How does a binder grip a surface where greasy side chains lie among charges and bare backbone? Burying the first is usually favorable, but the others give up water at a cost unless they find new partners. A site spanning helices, strands and loops on glutaredoxin-1 from Babesia posed that problem for a nanobody. All structures and outcomes here were computed, and none was checked by experiment.

Target sequence: METAEISAWINDHLAKSKVVVFSRSTCPYCVKASGILMGEAPSDVTIVDLDDNPNRPAIMEYFRETTGAATVPRVFIGGKFYGDCSKTVSTLQSGELRKALQNAGCHLK

Starting nanobody: QVQLVESGGGSVQAGGSLRLSCAASGSISSFKNVGWFRQAPGKEREGVAALSIRFGNTYYADSVKGRFTVSLDNAKNTVYLQMNSLKPEDTALYYCAADAEYDFVSLFPSAYDYWGQGTQVTVSA

The predicted pose of the binder on its target:
């Protein structure tokens, strides 16, 4: 799959949901980050599972190029790269996560 | 410090067409994504169309699909929004926006750091 097709696929997800988590089901950090985000804004979160995606290596390389790391989770809020699990946890603690979700127009619990 | 300036707004009857332009004071190719947004009085700003500078792929709000087309002219350093089959519901202040940091196309305003002043589009019944 060409890079332009990978980009379009990713951007389609980002355009449709205020919070998008690119994830693998076997990743404990993905489970933790997703749980936090679902707890804060359950109606606005989409989790994109990469487990059975044949393009996963190309998708992860695209994330390395565009976000600085070929790791999951890749968390996007309001169509903008937000961070990994560590960022999600630390900003939940500080209250910055709720502000970012609110700025993106999420419905907070 | 790059500035974005919209033009081409105006008044038109329903069913008509308008073409909006967004000119950048610097090179438009220094951005990664450009989007068009609109805001009607008393409503939230909403995404209309977006375009990846690098890949040329586009994304549209469902409400404008098939009627609006976003395009880029690198030689003229300008992004366009062609608006056809206009409806009174399209009446709004239209903004051009750009992002230089990430190559992710979005219809969410929070994804964009650079904004124009807006150009008014008014569609009469």
């Amino acid at each position: 799959m060409e890079t332009a097709e990978i980009s379009a696929w990713i951007n389609d997800h980002l355009a449709k949901s205020k919070v998008v988590v690119f994830s693998r089901s076997t990743c404990p950090y993905c489970v933790k980050a997703s749980g936090i985000l679902m707890g804060e804004a359950p109606s606005d979160v989409t989790i994109v599972d990469l487990d059975d995606n044949p393009n996963r290596p190309a998708i992860m390389e695209y994330f390395r190029e565009t976000t600085g790391a070929a790791t999951v989770p890749r968390v996007f809020i309001g169509g903008k790269f937000y961070g990994d699990c560590s960022k999600t946890v630390s900003t939940l603690q500080s209250g910055e996560l709720r502000k970012a979700l609110q700025n993106a127009g999420c419905h907070l619990k | 410090q790059v500035q974005l300036v919209e033009s081409g707004g105006g008044s038109v009857q329903a069913g008509g067409s308008l073409r909006l332009s967004c000119a950048a004071s610097g090179s438009i190719s220094s951005f990664k994504n450009v989007g068009w947004f609109r805001q009607a009085p008393g409503k939230e700003r909403e995404g209309v169309a977006a375009l990846s500078i690098r890949f040329g792929n586009t994304y549209y709000a469902d409400s404008v699909k098939g009627r609006f087309t976003v395009s880029l002219d690198n030689a003229k350093n300008t992004v366009y929004l062609q608006m056809n089959s206009l409806k009174p519901e399209d009446t709004a202040l239209y903004y051009c926006a750009a992002d230089a940091e990430y190559d992710f196309v979005s219809l969410f305003p929070s994804a964009y750091d650079y904004w124009g002043q807006g150009t008014q589009v008014t569609v009469s019944a």

Residues are numbered sequentially along each chain, not by an antibody scheme. Each round changed the parent sequence, meaning the best design so far. The starting nanobody had no reliable placement on the target.

Round 1 tried S106N + S110R in the binder's CDR3 loop and scored below the parent sequence. Both small serines became larger polar residues, but neither design could be placed with confidence, so contacts could not explain the drop.

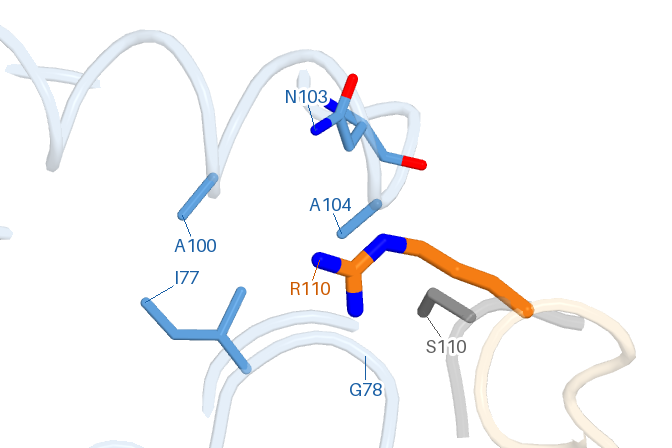
Binder S110R near target G78, N103 and A104, with the old side chain gray, the new one orange and target residues blue. Throughout, dashed lines are the polar contacts of just the one model drawn; the discussion ignores those that don't recur across predictions.

Round 2, N33V + F108W, scored above the parent sequence, and both substitutions were carried forward. A credible complex emerged, in which CDR3's W108 lay against target L14, A15, K18, G78 and G79 and hydrogen-bonded to the L14 backbone. Tryptophan offers a broad ring and an NH donor that phenylalanine lacks, a plausible match for this mix of carbon and backbone. V33 in CDR1 made no lasting contact, though it may have helped indirectly.

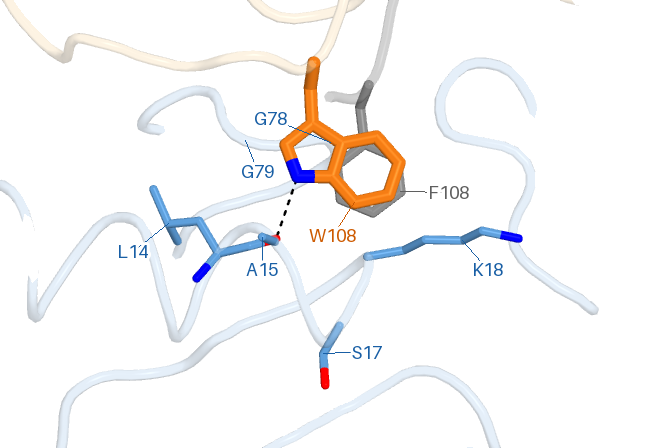
Binder F108W beside target L14, A15, K18, G78 and G79.

In round 3, W108S scored below the parent sequence. Serine could hardly cover the same surface, and the binder lost its defined position even with V33 present. That supported a real role for the tryptophan, which stayed.

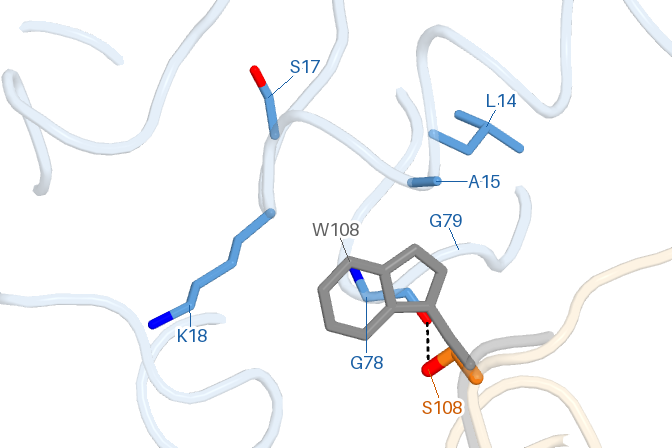
Binder W108S beside target L14, A15, K18, G78 and G79.

Round 4 combined Y102L + D103S in CDR3 and scored far below the parent sequence. Binder Y102 had rested on target K80 and F81, and binder D103 on target T66, whereas the variant had no dependable placement. A ring and a negative charge had gone together, so neither loss could take the blame alone.

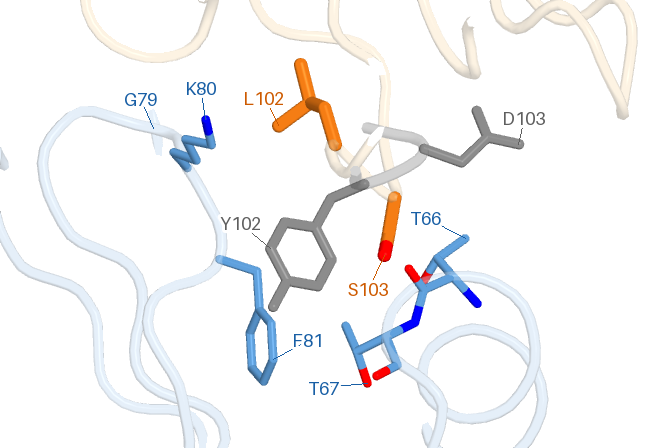
Binder Y102L + D103S laid onto the earlier design's pose, near target T66, K80 and F81.

S110N, in round 5, scored below the parent sequence. Binder S110 had hydrogen-bonded to the backbone of target G78, while asparagine only grazed G78 and K80. Both side chains can form hydrogen bonds, so the short reach of serine was probably what suited this loop.

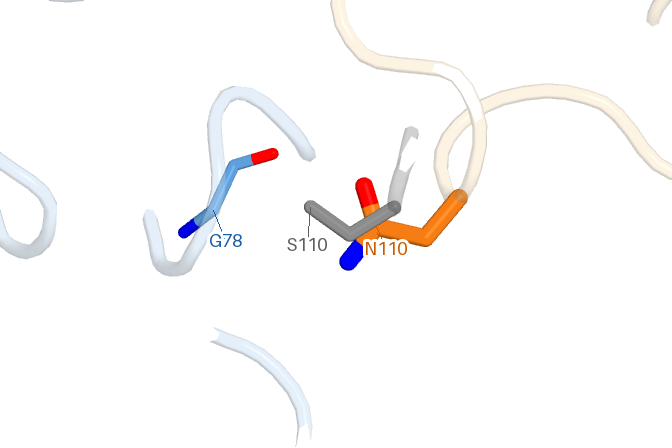
Binder S110N next to target G78.

Round 6 tested S110R alone, and it scored far below the parent sequence. In place of a complex with a bond to target G78, there was no convincing arrangement at all. Long, charged arginine likely fitted poorly so close to the target's backbone.

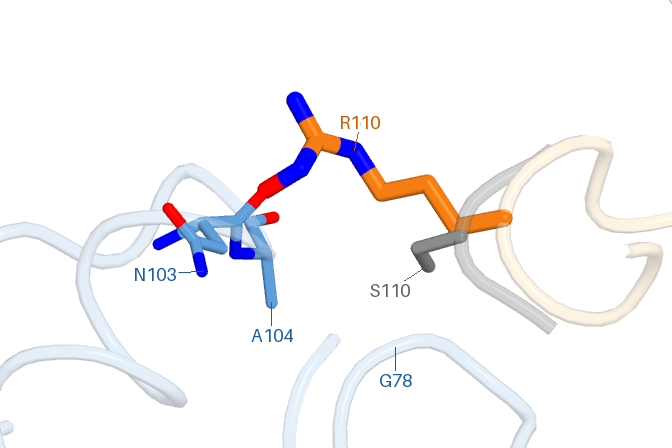
Binder S110R near target G78, N103 and A104.

Round 7 brought Y59F + Y102N, which scored about level with the parent sequence and was not kept. Without its hydroxyl, CDR2's residue 59 lost a hydrogen bond to target D12, and its packing moved from A8 and N11 to N11, D12 and A15. Binder N102 left target F81, stayed against K80 and bonded to the G79 backbone. Among other shifts, binder R54 lost its salt bridge to target E65 and binder V105 met target N11. Gains and losses may have cancelled.

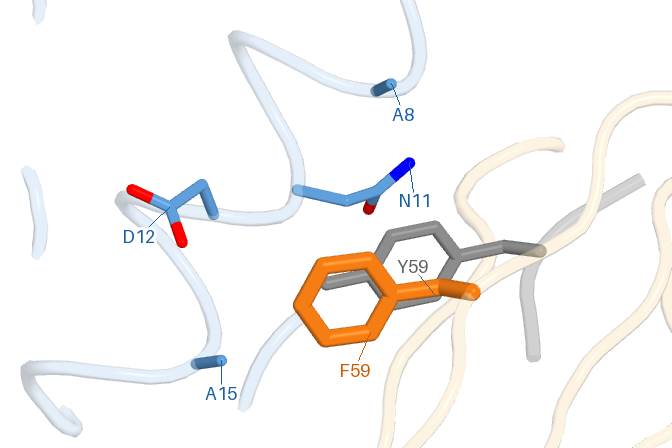
Binder Y59F with target A8, N11, D12 and A15.

With F104I in CDR3, round 8 scored above the parent sequence and replaced it. Phenylalanine had contacted target Y62, F63, T66, T67, F76 and F81, while isoleucine kept to Y62, T66 and F76. Binder D103 gained a backbone-to-backbone hydrogen bond with target T66, although binder W108 slipped off target A15. The smaller, branched side chain may have let the loop settle better on this largely aromatic patch despite touching less of it.

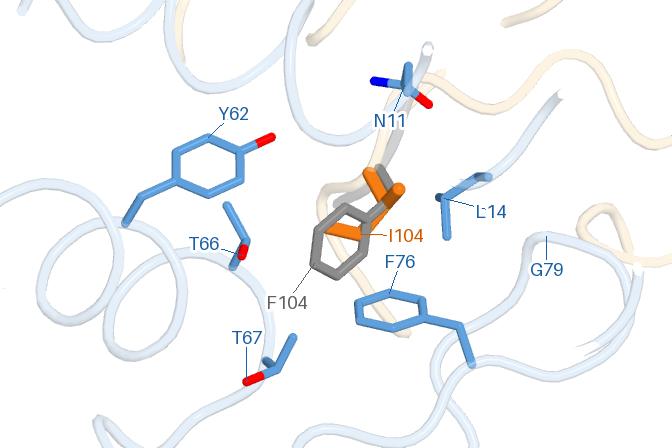
Binder F104I among target L14, Y62, T66, T67 and F76.

Round 9 introduced S106Y and scored far below the parent sequence. Binder S106 had hydrogen-bonded to the backbone of target G79, and with tyrosine the complex could no longer be modelled reliably. A glycine allows a close approach, which presumably left little room for a bulky ring.

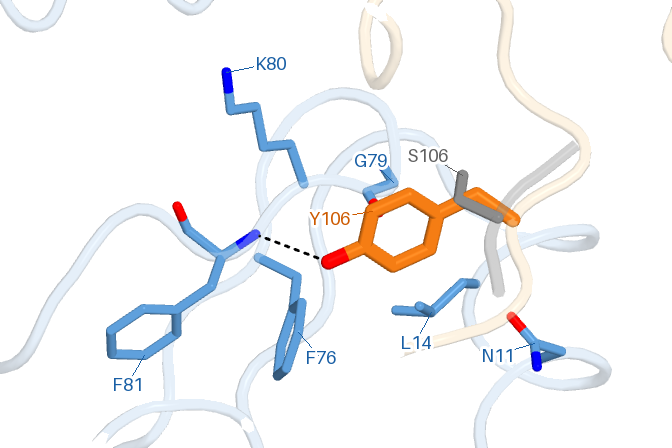
Binder S106Y near target F76, G79, K80 and F81.

V34M, the CDR1 substitution of round 10, scored roughly even with the parent sequence. Neither side chain made steady contact with the target, and valine stayed.

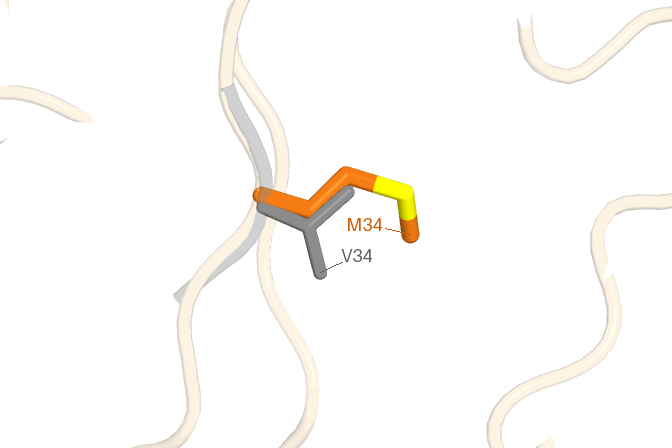
Binder V34M, with no target residue close enough to draw.

In round 11, N57D in CDR2 scored below the parent sequence. Asparagine had touched target A4 and hydrogen-bonded to S7, while aspartate merely leaned on S7. New contacts from binder E101 to target K80 and binder W108 to target A15 did not compensate. A neutral amide may suit this helix better than a carboxylate, which is costlier to pull from water.

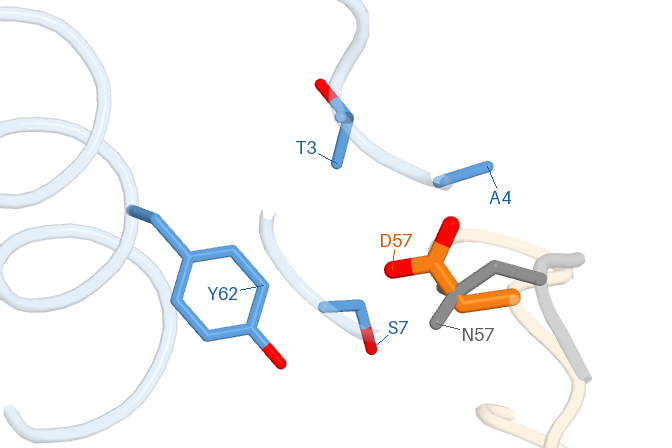
Binder N57D near target T3, A4, S7 and Y62.

Round 12, Y102S, scored above the parent sequence and was carried forward. Tyrosine had been lying against target T67 and F81, whereas serine only brushed K80 and F81. Elsewhere, binder F55, N57 and E101 gained packing against target T66, S7 and K80, respectively. Binder R54 lost its salt bridge to target E65, binder N57 its contact with target A4, and binder D103 its backbone bond to target T66. Removing the ring may have let neighbors seat better, but this mixed exchange did not clearly explain the gain.

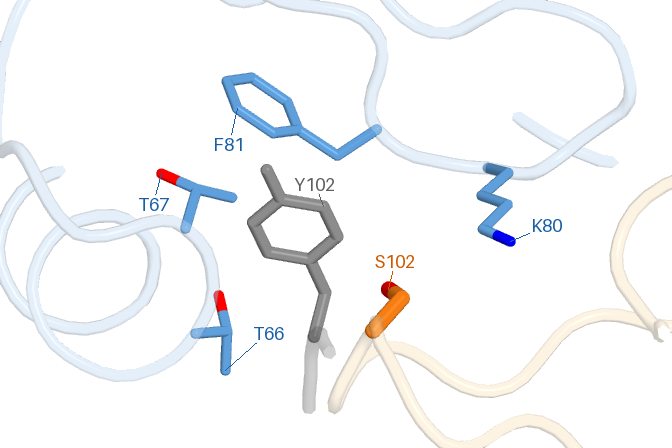
Binder Y102S beside target T66, T67, K80 and F81.

Round 13 repeated V34M on the updated parent sequence and scored about the same as it. The position again had no stable contact with the target, and methionine was not adopted.

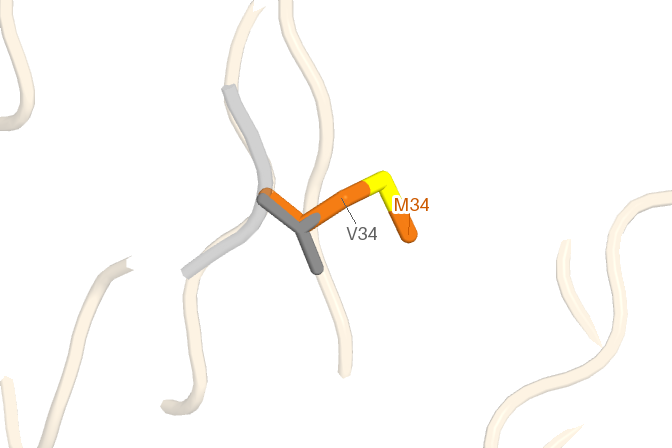
Binder V34M, with no target residue within drawing distance.

I104V + S110D, in round 14, scored far below the parent sequence. Binder I104 had by then reached target Y62, F63, T66 and F76, but the shorter valine held only T66 and F76. Binder D110 lost the bond to the target's G78 backbone and just skimmed G78, K80, N103 and A104. Among other changes, binder Y59 and S106 lost packing on target D12 and G79, respectively. Either substitution could have hurt, and their effects were not separated.

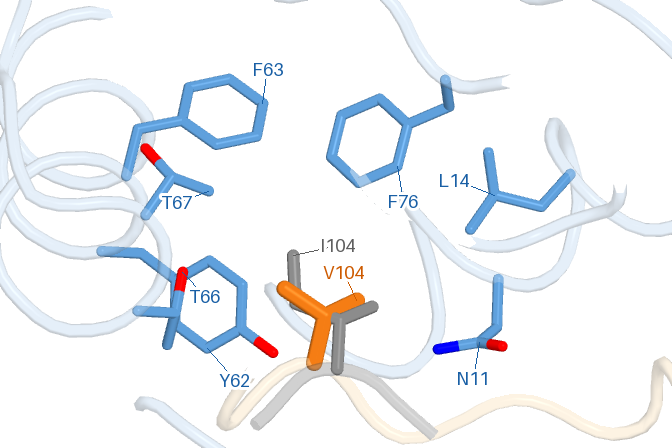
Binder I104V among target Y62, F63, T66 and F76.

Round 15 placed V105P in CDR3 and scored below the parent sequence. Valine had made only glancing contact with target N11, and proline was similarly loose against S7, N11 and Y62. Next door, binder I104 lost target F63, suggesting that proline's constrained backbone had shifted the loop.

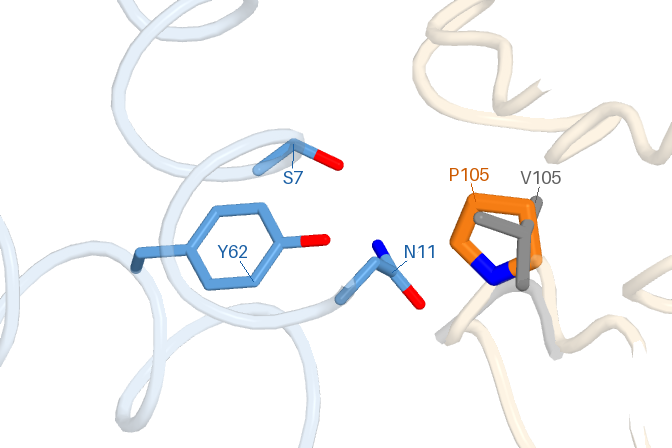
Binder V105P near target S7, N11 and Y62.

Round 16 paired N57D + E101K and scored far below the parent sequence. Binder D57 kept the hydrogen bond to target S7 and added one to Y62. In CDR3, E101 had formed a salt bridge with target K80, but K101 found no steady partner. Repulsion between the lysines was a likely contributor, though N57D had already fared poorly alone and may have shared the blame.

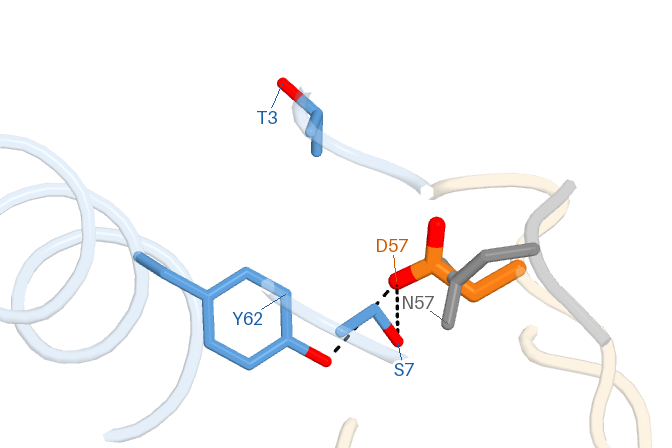
Binder N57D with target T3, S7 and Y62.

The best design came from round 12 and carried N33V + Y102S + F104I + F108W. It scored far above the start, with moderate confidence in its predicted interface.

Final nanobody: QVQLVESGGGSVQAGGSLRLSCAASGSISSFKVVGWFRQAPGKEREGVAALSIRFGNTYYADSVKGRFTVSLDNAKNTVYLQMNSLKPEDTALYYCAADAESDIVSLWPSAYDYWGQGTQVTVSA

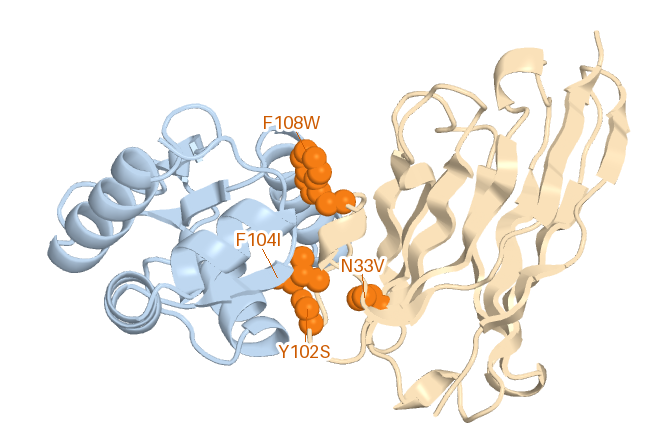
The whole final complex, with the target pale blue, the binder pale orange and side chains that differ from the start as orange spheres.

The predictions favored a binder with hydrophobic anchors in CDR3: tryptophan at 108, spreading over target A15, S17, K18, G78 and G79 while bonding to the L14 backbone, and mid-sized isoleucine at 104 against target Y62, F63, T66 and F76. Around them they favored serines, with binder S106 against target G79, binder S110 bonded to the target's G78 backbone, and binder position 102 needing no ring.

Polar contacts completed the modelled interface. Binder D99, E101 and D113 formed salt bridges with target K80, while binder N57 and Y59 hydrogen-bonded to target S7 and D12, and binder F55 and D103 rested on target T66. The predictions argued against bulk at binder positions 106 and 110, serine at 108, proline at 105 and aspartate at 57. Lysine at 101, valine at 104 and Y102L + D103S also looked risky, though that evidence came only from paired substitutions.